The starting design was a 119-residue nanobody (VHH) with no reliably predicted way of sitting on its target, an arsenate reductase from Lactobacillaceae. All structures described here, and the effect of every mutation, were inferred from computer predictions rather than measured.

Target sequence: MKMFYCYSKCSTCKKAKKWLDEHNVQYNSQDLVVQPPAKEDLLRWLNNSSQPLRYFFNTSGQHYRQQNLKDKLPRMTNEEAAKLLSADGKLIKRPLMVDGDKLTCGFKEEVYAEKWSH

Starting nanobody: EVQLVESGGGLVQPGGSLRLSCAASGFTFSDYRMSWVRQAPGKGLEWVSYITGRGSEINYADSVKGRFTISRDNSKNTLYLQMNSLRAEDTASYYCARLRINDYAGGVWGQGTLVTVSS

This is the structural model for those sequences.
Amino acid sequence: MKMFYCYSKCSTCKKAKKWLDEHNVQYNSQDLVVQPPAKEDLLRWLNNSSQPLRYFFNTSGQHYRQQNLKDKLPRMTNEEAAKLLSADGKLIKRPLMVDGDKLTCGFKEEVYAEKWSH
Amino acid sequence: EVQLVESGGGLVQPGGSLRLSCAASGFTFSDYRMSWVRQAPGKGLEWVSYITGRGSEINYADSVKGRFTISRDNSKNTLYLQMNSLRAEDTASYYCARLRINDYAGGVWGQGTLVTVSS
């Protein structure tokens, strides 16, 4: 089942939902802040990803800047990253969409067409 | 300890086929993407293919697309590479690897298995 993690005040998430609905993609929604993905799920996704750790982080957010994560990421393990992201959904780059091993952070129409089209 | 052991290499004529296997141990195999990487004699490492832990994403180098098929059997902790329509330029040592993105030195590697494609 495709899972879409976001929250209601995110304009990028609204664009992504509109694209998914217009293309008849089936998915479930979950609030990133109230119920972030579990550490174990995040770790599995990080272990499978072709993307650097920064891809998963909301680098423009206050929680990222206040913790000085820019300086910490180069030495961070996937387990450390999974722990941070599961503990604070505001650190996760939104929207996060997942189906098994397949995952995207953020919204670009061409990426969604490639990854999430039926 | 994390171990990767390749097998199935050998001598084959052009146009022939081989199936490589890689037995994995010491880690939760189904949680990791796995890669095949090859090194032709006197050349550098060339990435060949990867497959994600649950098999939902697979990718190939352009040089092997349509001829090679990567697969895995998570119940047997085994990674495979089916190589068809082999050419002389496919001659190389083939390595099974668990890689961090863009970090060949930081990955876990097997010992390699030699594939020779020759008349």

Residues are numbered sequentially along each chain, not by an antibody scheme. Every mutation was made in the binder, in or beside its three binding loops (CDR1, CDR2 and CDR3), and each trial began from the current lead, the best design up to that point.

Trial 1 made R33T in CDR1, exchanging a long, positive arginine with no assignable contacts for a short, polar threonine. With this mutation, predicted affinity slipped. The variant had no dependable placement either, so contacts could not explain the decline, and the starting design remained the current lead.

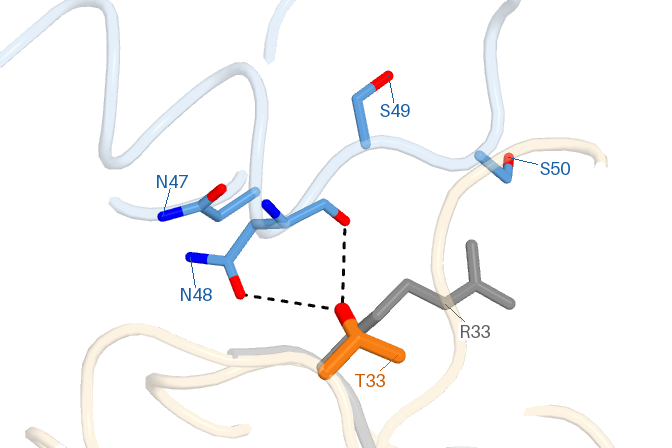
R33T is shown near target N47, N48, S49 and S50, with the old side chain gray, the new one orange and target residues blue. Dashes in these pictures mark polar contacts in a single prediction; the text goes by what most predictions agree on, which may be fewer bonds.

Trial 2 combined R33L/G53F, putting hydrophobic side chains at a CDR1 and a CDR2 position, neither of which had a defined partner. With both in place, the binder was predicted to bind better, and it became the current lead. It now settled on a definite site. L33 rested against target N48 and S50, while F53 lay across target R44, N48, G100 and D101 and made a backbone hydrogen bond to N48. The added nonpolar surface may have helped seat the loops, but neither mutation could be credited alone.

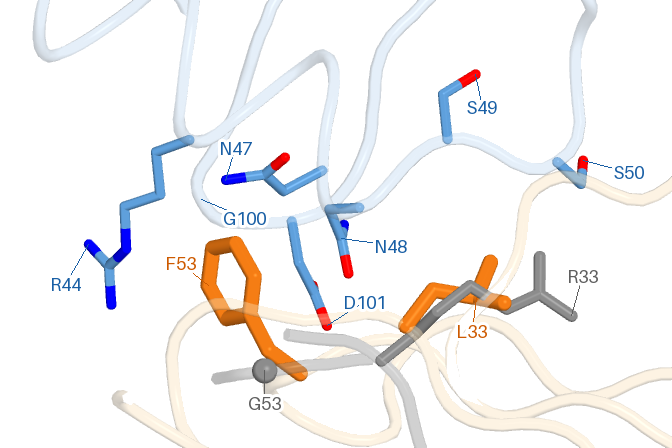
R33L/G53F is shown with target R44, N47 to S50, G100 and D101.

Trial 3 made R54I in CDR2. The arginine had touched target G100 and D101, made a backbone hydrogen bond to D101, and lain close to the likewise positive target R44. Binding was expected to be stronger than the current lead's, and the mutation was carried forward. Isoleucine kept the packing and the hydrogen bond, so the gain probably came from relieving repulsion between the two arginines.

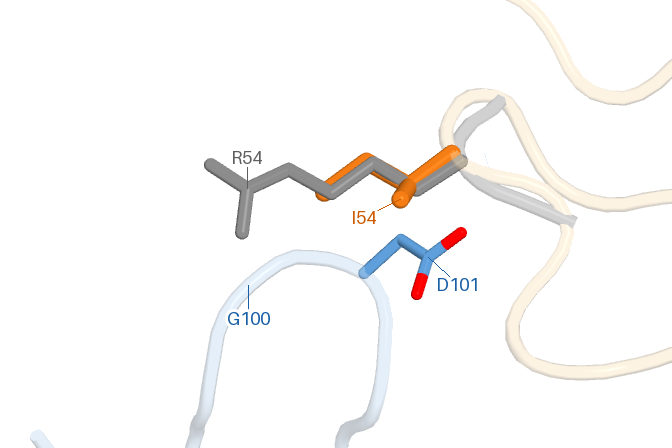
R54I is shown beside target G100 and D101.

Trial 4 tested T52Y in CDR2, where threonine had nestled against target N48 and D101 and hydrogen-bonded to the latter. Computed affinity fell steeply, and the mutation was dropped. The binder could no longer be placed with confidence. Tyrosine also carries a hydroxyl, but at the far end of a large ring that probably did not fit here.

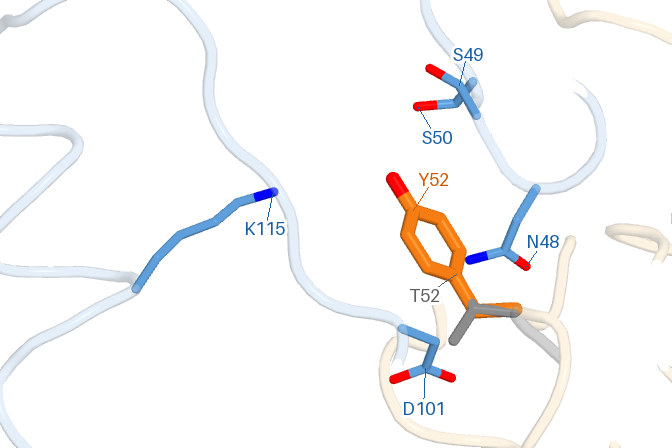
T52Y is overlaid on the earlier design's pose, with target N48 to S50, D101 and K115.

Trial 5 introduced L33M. In the current lead, the leucine touched target N48 and S50, and its backbone hydrogen-bonded to the backbone of target N47. The modelled variant bound worse, so leucine stayed. Methionine retained only the contact with N48, suggesting that its flexible, unbranched chain held this part of CDR1 in place less well.

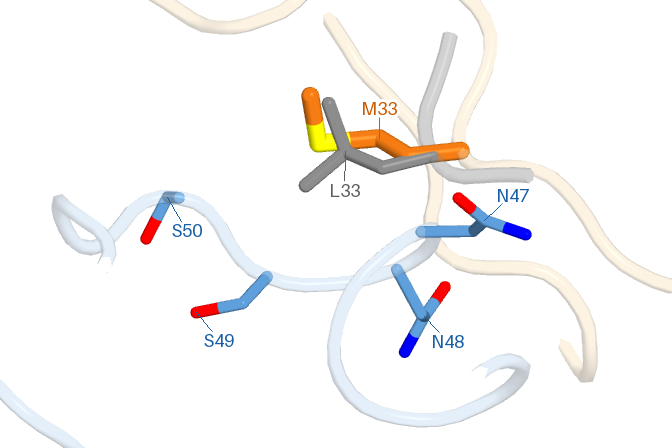
L33M is shown with target N47, N48, S49 and S50.

Trial 6 made Y32F, removing the hydroxyl from a CDR1 tyrosine that leaned on target N47. Expected binding was on par with the current lead's, and tyrosine was retained. Phenylalanine leaned on the same residue, which suggested that the ring supplied the useful contact at this stage.

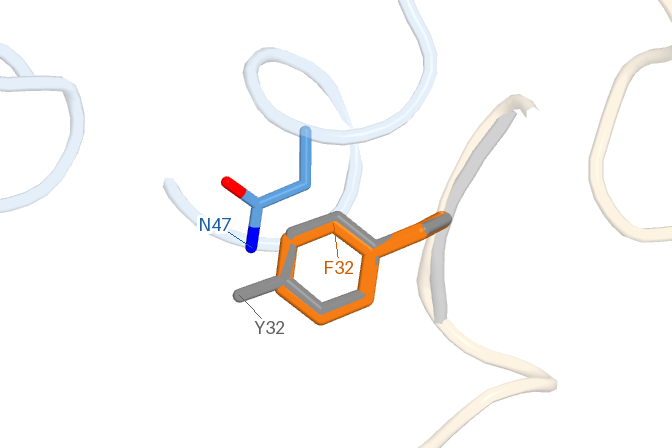
Y32F is shown next to target N47.

Trial 7 made I54G, deleting a side chain that had rested on target G100 and D101. Predicted affinity climbed sharply, and this variant became the current lead. Glycine gave up the packing but kept the backbone hydrogen bond to D101. New hydrogen bonds appeared elsewhere, from binder Y32 to target N47, from the binder's L33 backbone to target N48, and from binder E57 to target S50. Glycine takes little room and allows backbone angles that other residues resist, so it may have let both loops settle more favorably.

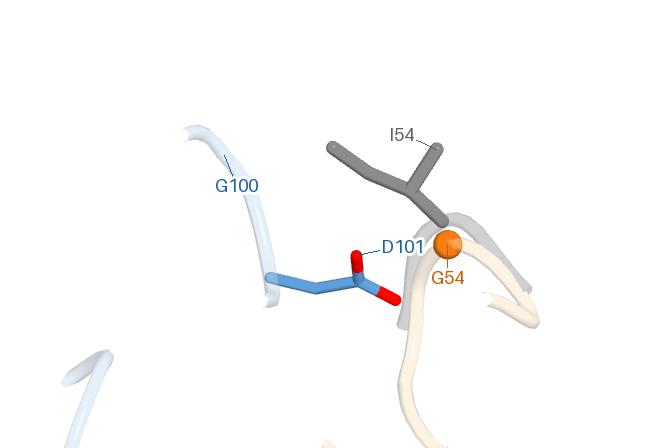
I54G is shown beside target G100 and D101.

Trial 8 paired G54R/E57Y. The glycine had bonded through its backbone to target D101, and the glutamate had made a hydrogen bond to target S50 and a salt bridge with target K115. The binder was predicted to bind far worse, and the pair was discarded. No reliable pose remained. Restoring a positive charge near target R44 and removing the salt bridge could both have hurt, though this trial did not separate them.

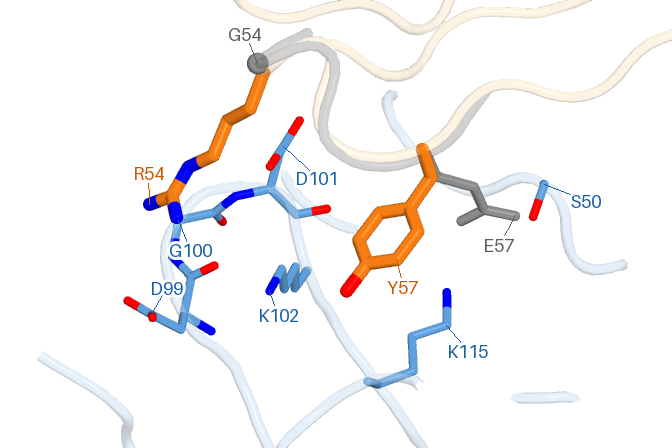
G54R/E57Y is overlaid on the earlier design's pose, with target S50, D99 to K102 and K115.

Trial 9 tested S56D in CDR2. The serine had hydrogen-bonded to target D101 through both backbone and side chain, and had touched target K102. Binding was expected to be much weaker than the current lead's, so serine stayed. Aspartate kept the backbone bond but set its negative charge against D101, a likely source of repulsion. Hydrogen bonds from binder S30 to target R44 and from binder E57 to target S50 also disappeared.

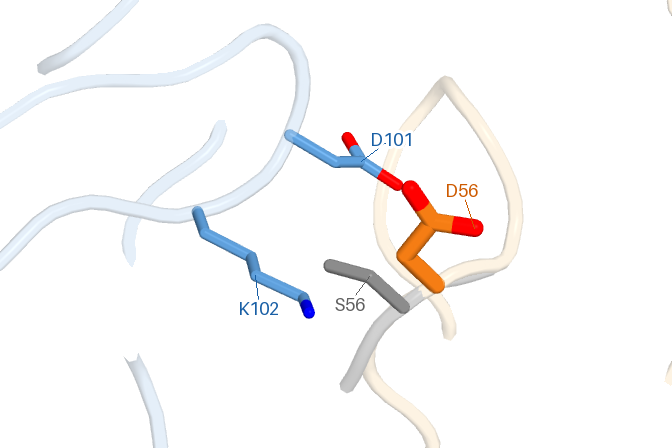
S56D is shown with target D101 and K102.

Trial 10 made E57R, reversing the charge of the residue that engaged target S50 and K115. Modelled affinity dropped heavily, and the mutation was set aside. Arginine lost both the hydrogen bond and the salt bridge, and brought a positive charge close to K115. The binder's S30 and L33 also lost backbone hydrogen bonds to target R44 and N48, respectively, as though local repulsion had disturbed the wider interface.

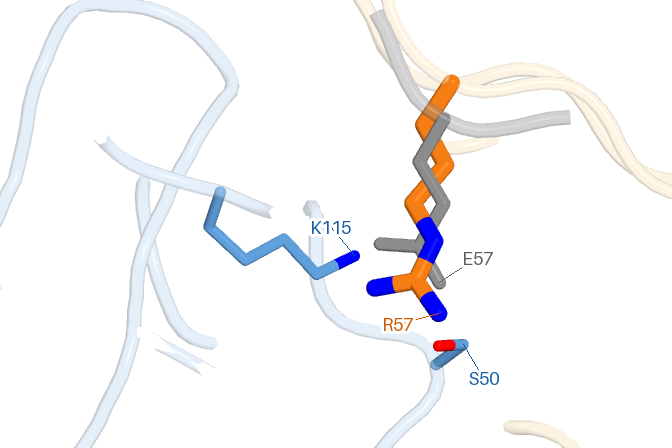
E57R is shown with target S50 and K115.

Trial 11 moved to CDR3 with I101P, replacing an isoleucine that lay along target S50, Q51 and P52. The variant was predicted to bind about as well, and the current lead was unchanged. Proline touched only target S50. Several hydrogen bonds vanished, including that from binder R100 to the backbone of target M76, while binder L33 gained a contact with target S49. These contacts did not readily explain the even result.

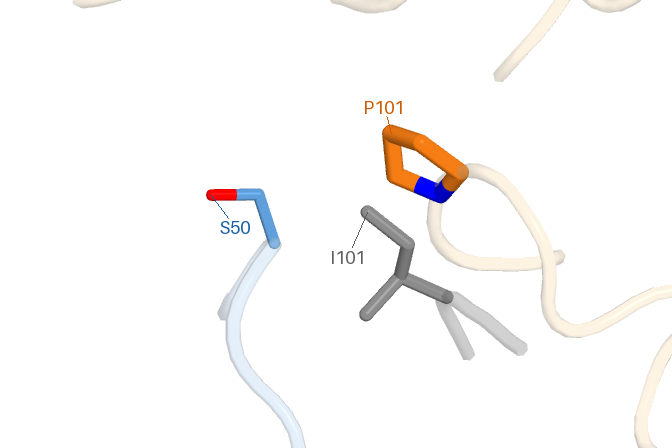
I101P is shown near target S50, with the old binder overlaid on the new pose.

Trial 12 combined S30V/Y32R in CDR1. The serine had made a backbone hydrogen bond to target R44, and the tyrosine had both touched and hydrogen-bonded to target N47. Expected binding was far weaker than the current lead's, and neither mutation was kept. The binder lost its defined placement. Removing the ring or adding positive charge to a loop facing target R44 might have been responsible, but so might the valine.

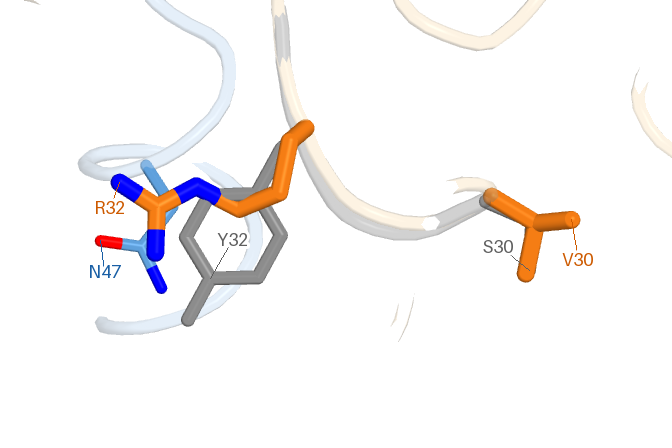
S30V/Y32R is shown with target N47.

Trial 13 made F53K, replacing the ring that spread over target R44, N48, G100 and D101. Computed affinity plunged, and phenylalanine stayed. The variant had no trustworthy pose in which to read contacts. One plausible cause was the arrival of a positive charge near target R44, and another was the cost of keeping a charged group away from water.

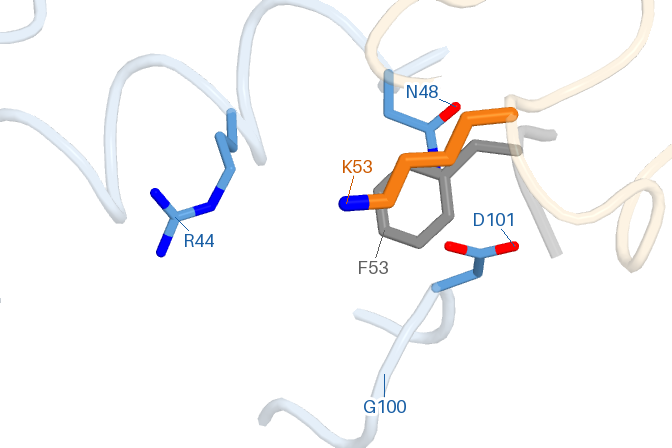
F53K is shown among target R44, N48, G100 and D101.

Trial 14 tested Y50M in CDR2, where the binder's tyrosine had pressed against target S50 and hydrogen-bonded to it. The variant was predicted to bind worse and was not kept. Methionine found no consistent partner, and the hydrogen bonds from binder Y32 to target N47 and from binder E57 to target S50 were lost, although binder L33 picked up target S49. The ring may have helped to organize its neighbors.

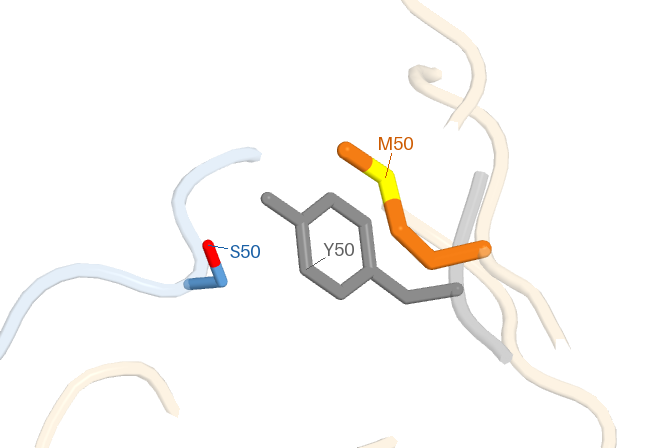
The binder mutation Y50M is shown beside target S50.

Trial 15 paired Y32M/L33I. The tyrosine had engaged target N47, while the leucine had touched target N48 and S50 and made backbone hydrogen bonds to N47 and N48. Binding was expected to be much weaker than the current lead's, and the pair was dropped. No convincing placement survived. Losing the ring, or branching the side chain closer to the backbone at position 33, may have unsettled CDR1, but their shares were unknown.

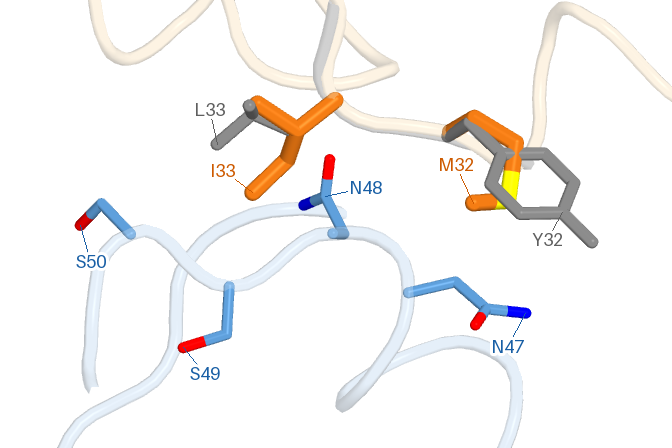
Y32M/L33I is overlaid on the earlier design's pose, with target N47 to S50.

Trial 16 made D31Q/T52M. The CDR1 aspartate had formed a salt bridge with target R44, and the threonine had touched target N48 and hydrogen-bonded to target D101. Predicted affinity fell a long way, so both original residues stayed. Glutamine still touched R44 and methionine still touched N48, but the salt bridge and the bond to D101 were gone, along with backbone bonds from binder S30 and L33. Contact alone apparently could not replace the polar interactions, though either mutation might have dominated.

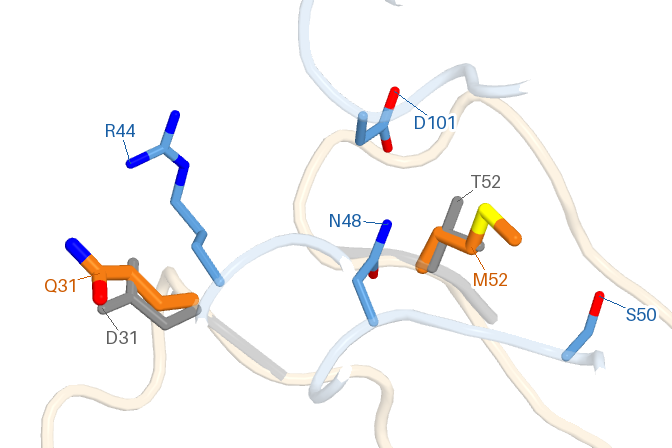
D31Q/T52M is shown with target R44, N48, S50 and D101.

Trial 17 introduced Y50H, swapping the tyrosine that touched and bonded to target S50 for a smaller aromatic residue. The modelled variant bound about the same, and tyrosine was retained. Histidine only grazed target S50. Set beside the methionine result, this suggested that a flat ring at this position mattered more than the direct hydrogen bond.

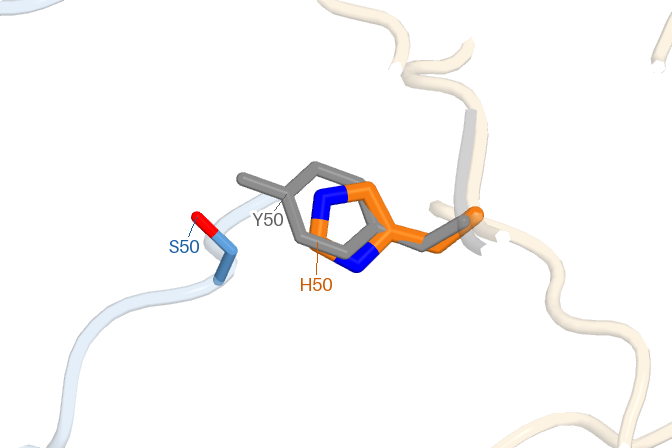
The binder mutation Y50H is shown beside target S50.

Trial 18 made F53G, removing the side chain that covered target R44, N48, G100 and D101. Expected binding matched the current lead's closely enough that phenylalanine stayed. Glycine preserved the backbone hydrogen bond to N48, but binder S30 and D31 lost their polar links to target R44, and binder T52 no longer touched target N48. Backbone freedom may have offset these losses. The ring was evidently dispensable in this background, so the earlier lysine result probably reflected what lysine added.

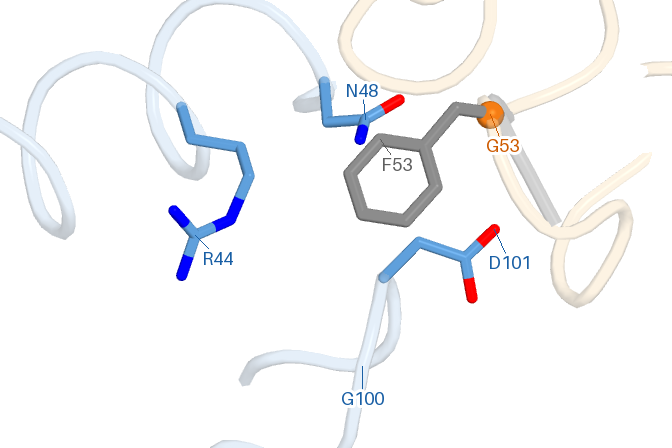
F53G is shown among target R44, N48, G100 and D101.

The best design overall came from trial 7 and carried R33L/G53F/R54G relative to the start. It had a confidently modelled interface and was predicted to bind far better than the starting nanobody.

Final nanobody: EVQLVESGGGLVQPGGSLRLSCAASGFTFSDYLMSWVRQAPGKGLEWVSYITFGGSEINYADSVKGRFTISRDNSKNTLYLQMNSLRAEDTASYYCARLRINDYAGGVWGQGTLVTVSS

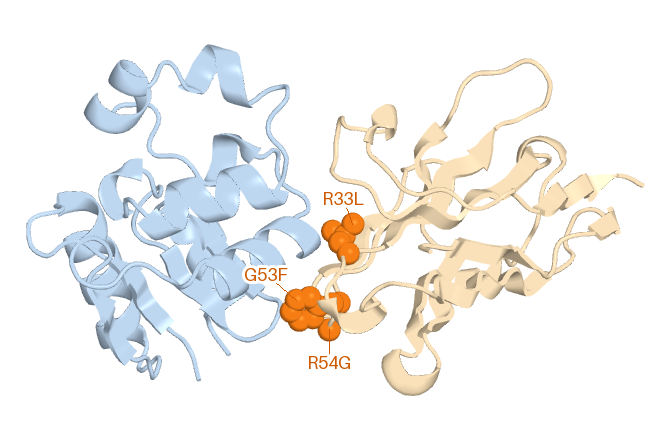
The whole final complex is shown with the target pale blue, the binder pale orange and the side chains that differ from the start as orange spheres.

Taken together, the predictions favored a binder that used CDR1 and CDR2 to meet a largely polar patch, made of target R44, N47, N48, S50, D101 and K115. In CDR1, leucine was the preferred residue at position 33, with its backbone bonded to target N47 and N48. An aromatic ring at 32 and an aspartate at 31 facing target R44 also appeared useful, although each was removed only alongside another mutation.

In CDR2, the predictions favored a ring at 50, glycine at 54, small hydroxyl-bearing residues at 52 and 56, and glutamate at 57 opposite target K115. This arrangement surrounded target D101 with hydrogen bonds from the binder's T52 and S56 and from the backbone of positions 54 to 56. Position 53 accepted phenylalanine or glycine, and position 101 in CDR3 accepted isoleucine or proline. The changes to avoid were added bulk at 52, positive charge at 53, 54 or 57, and negative charge at 56 beside target D101.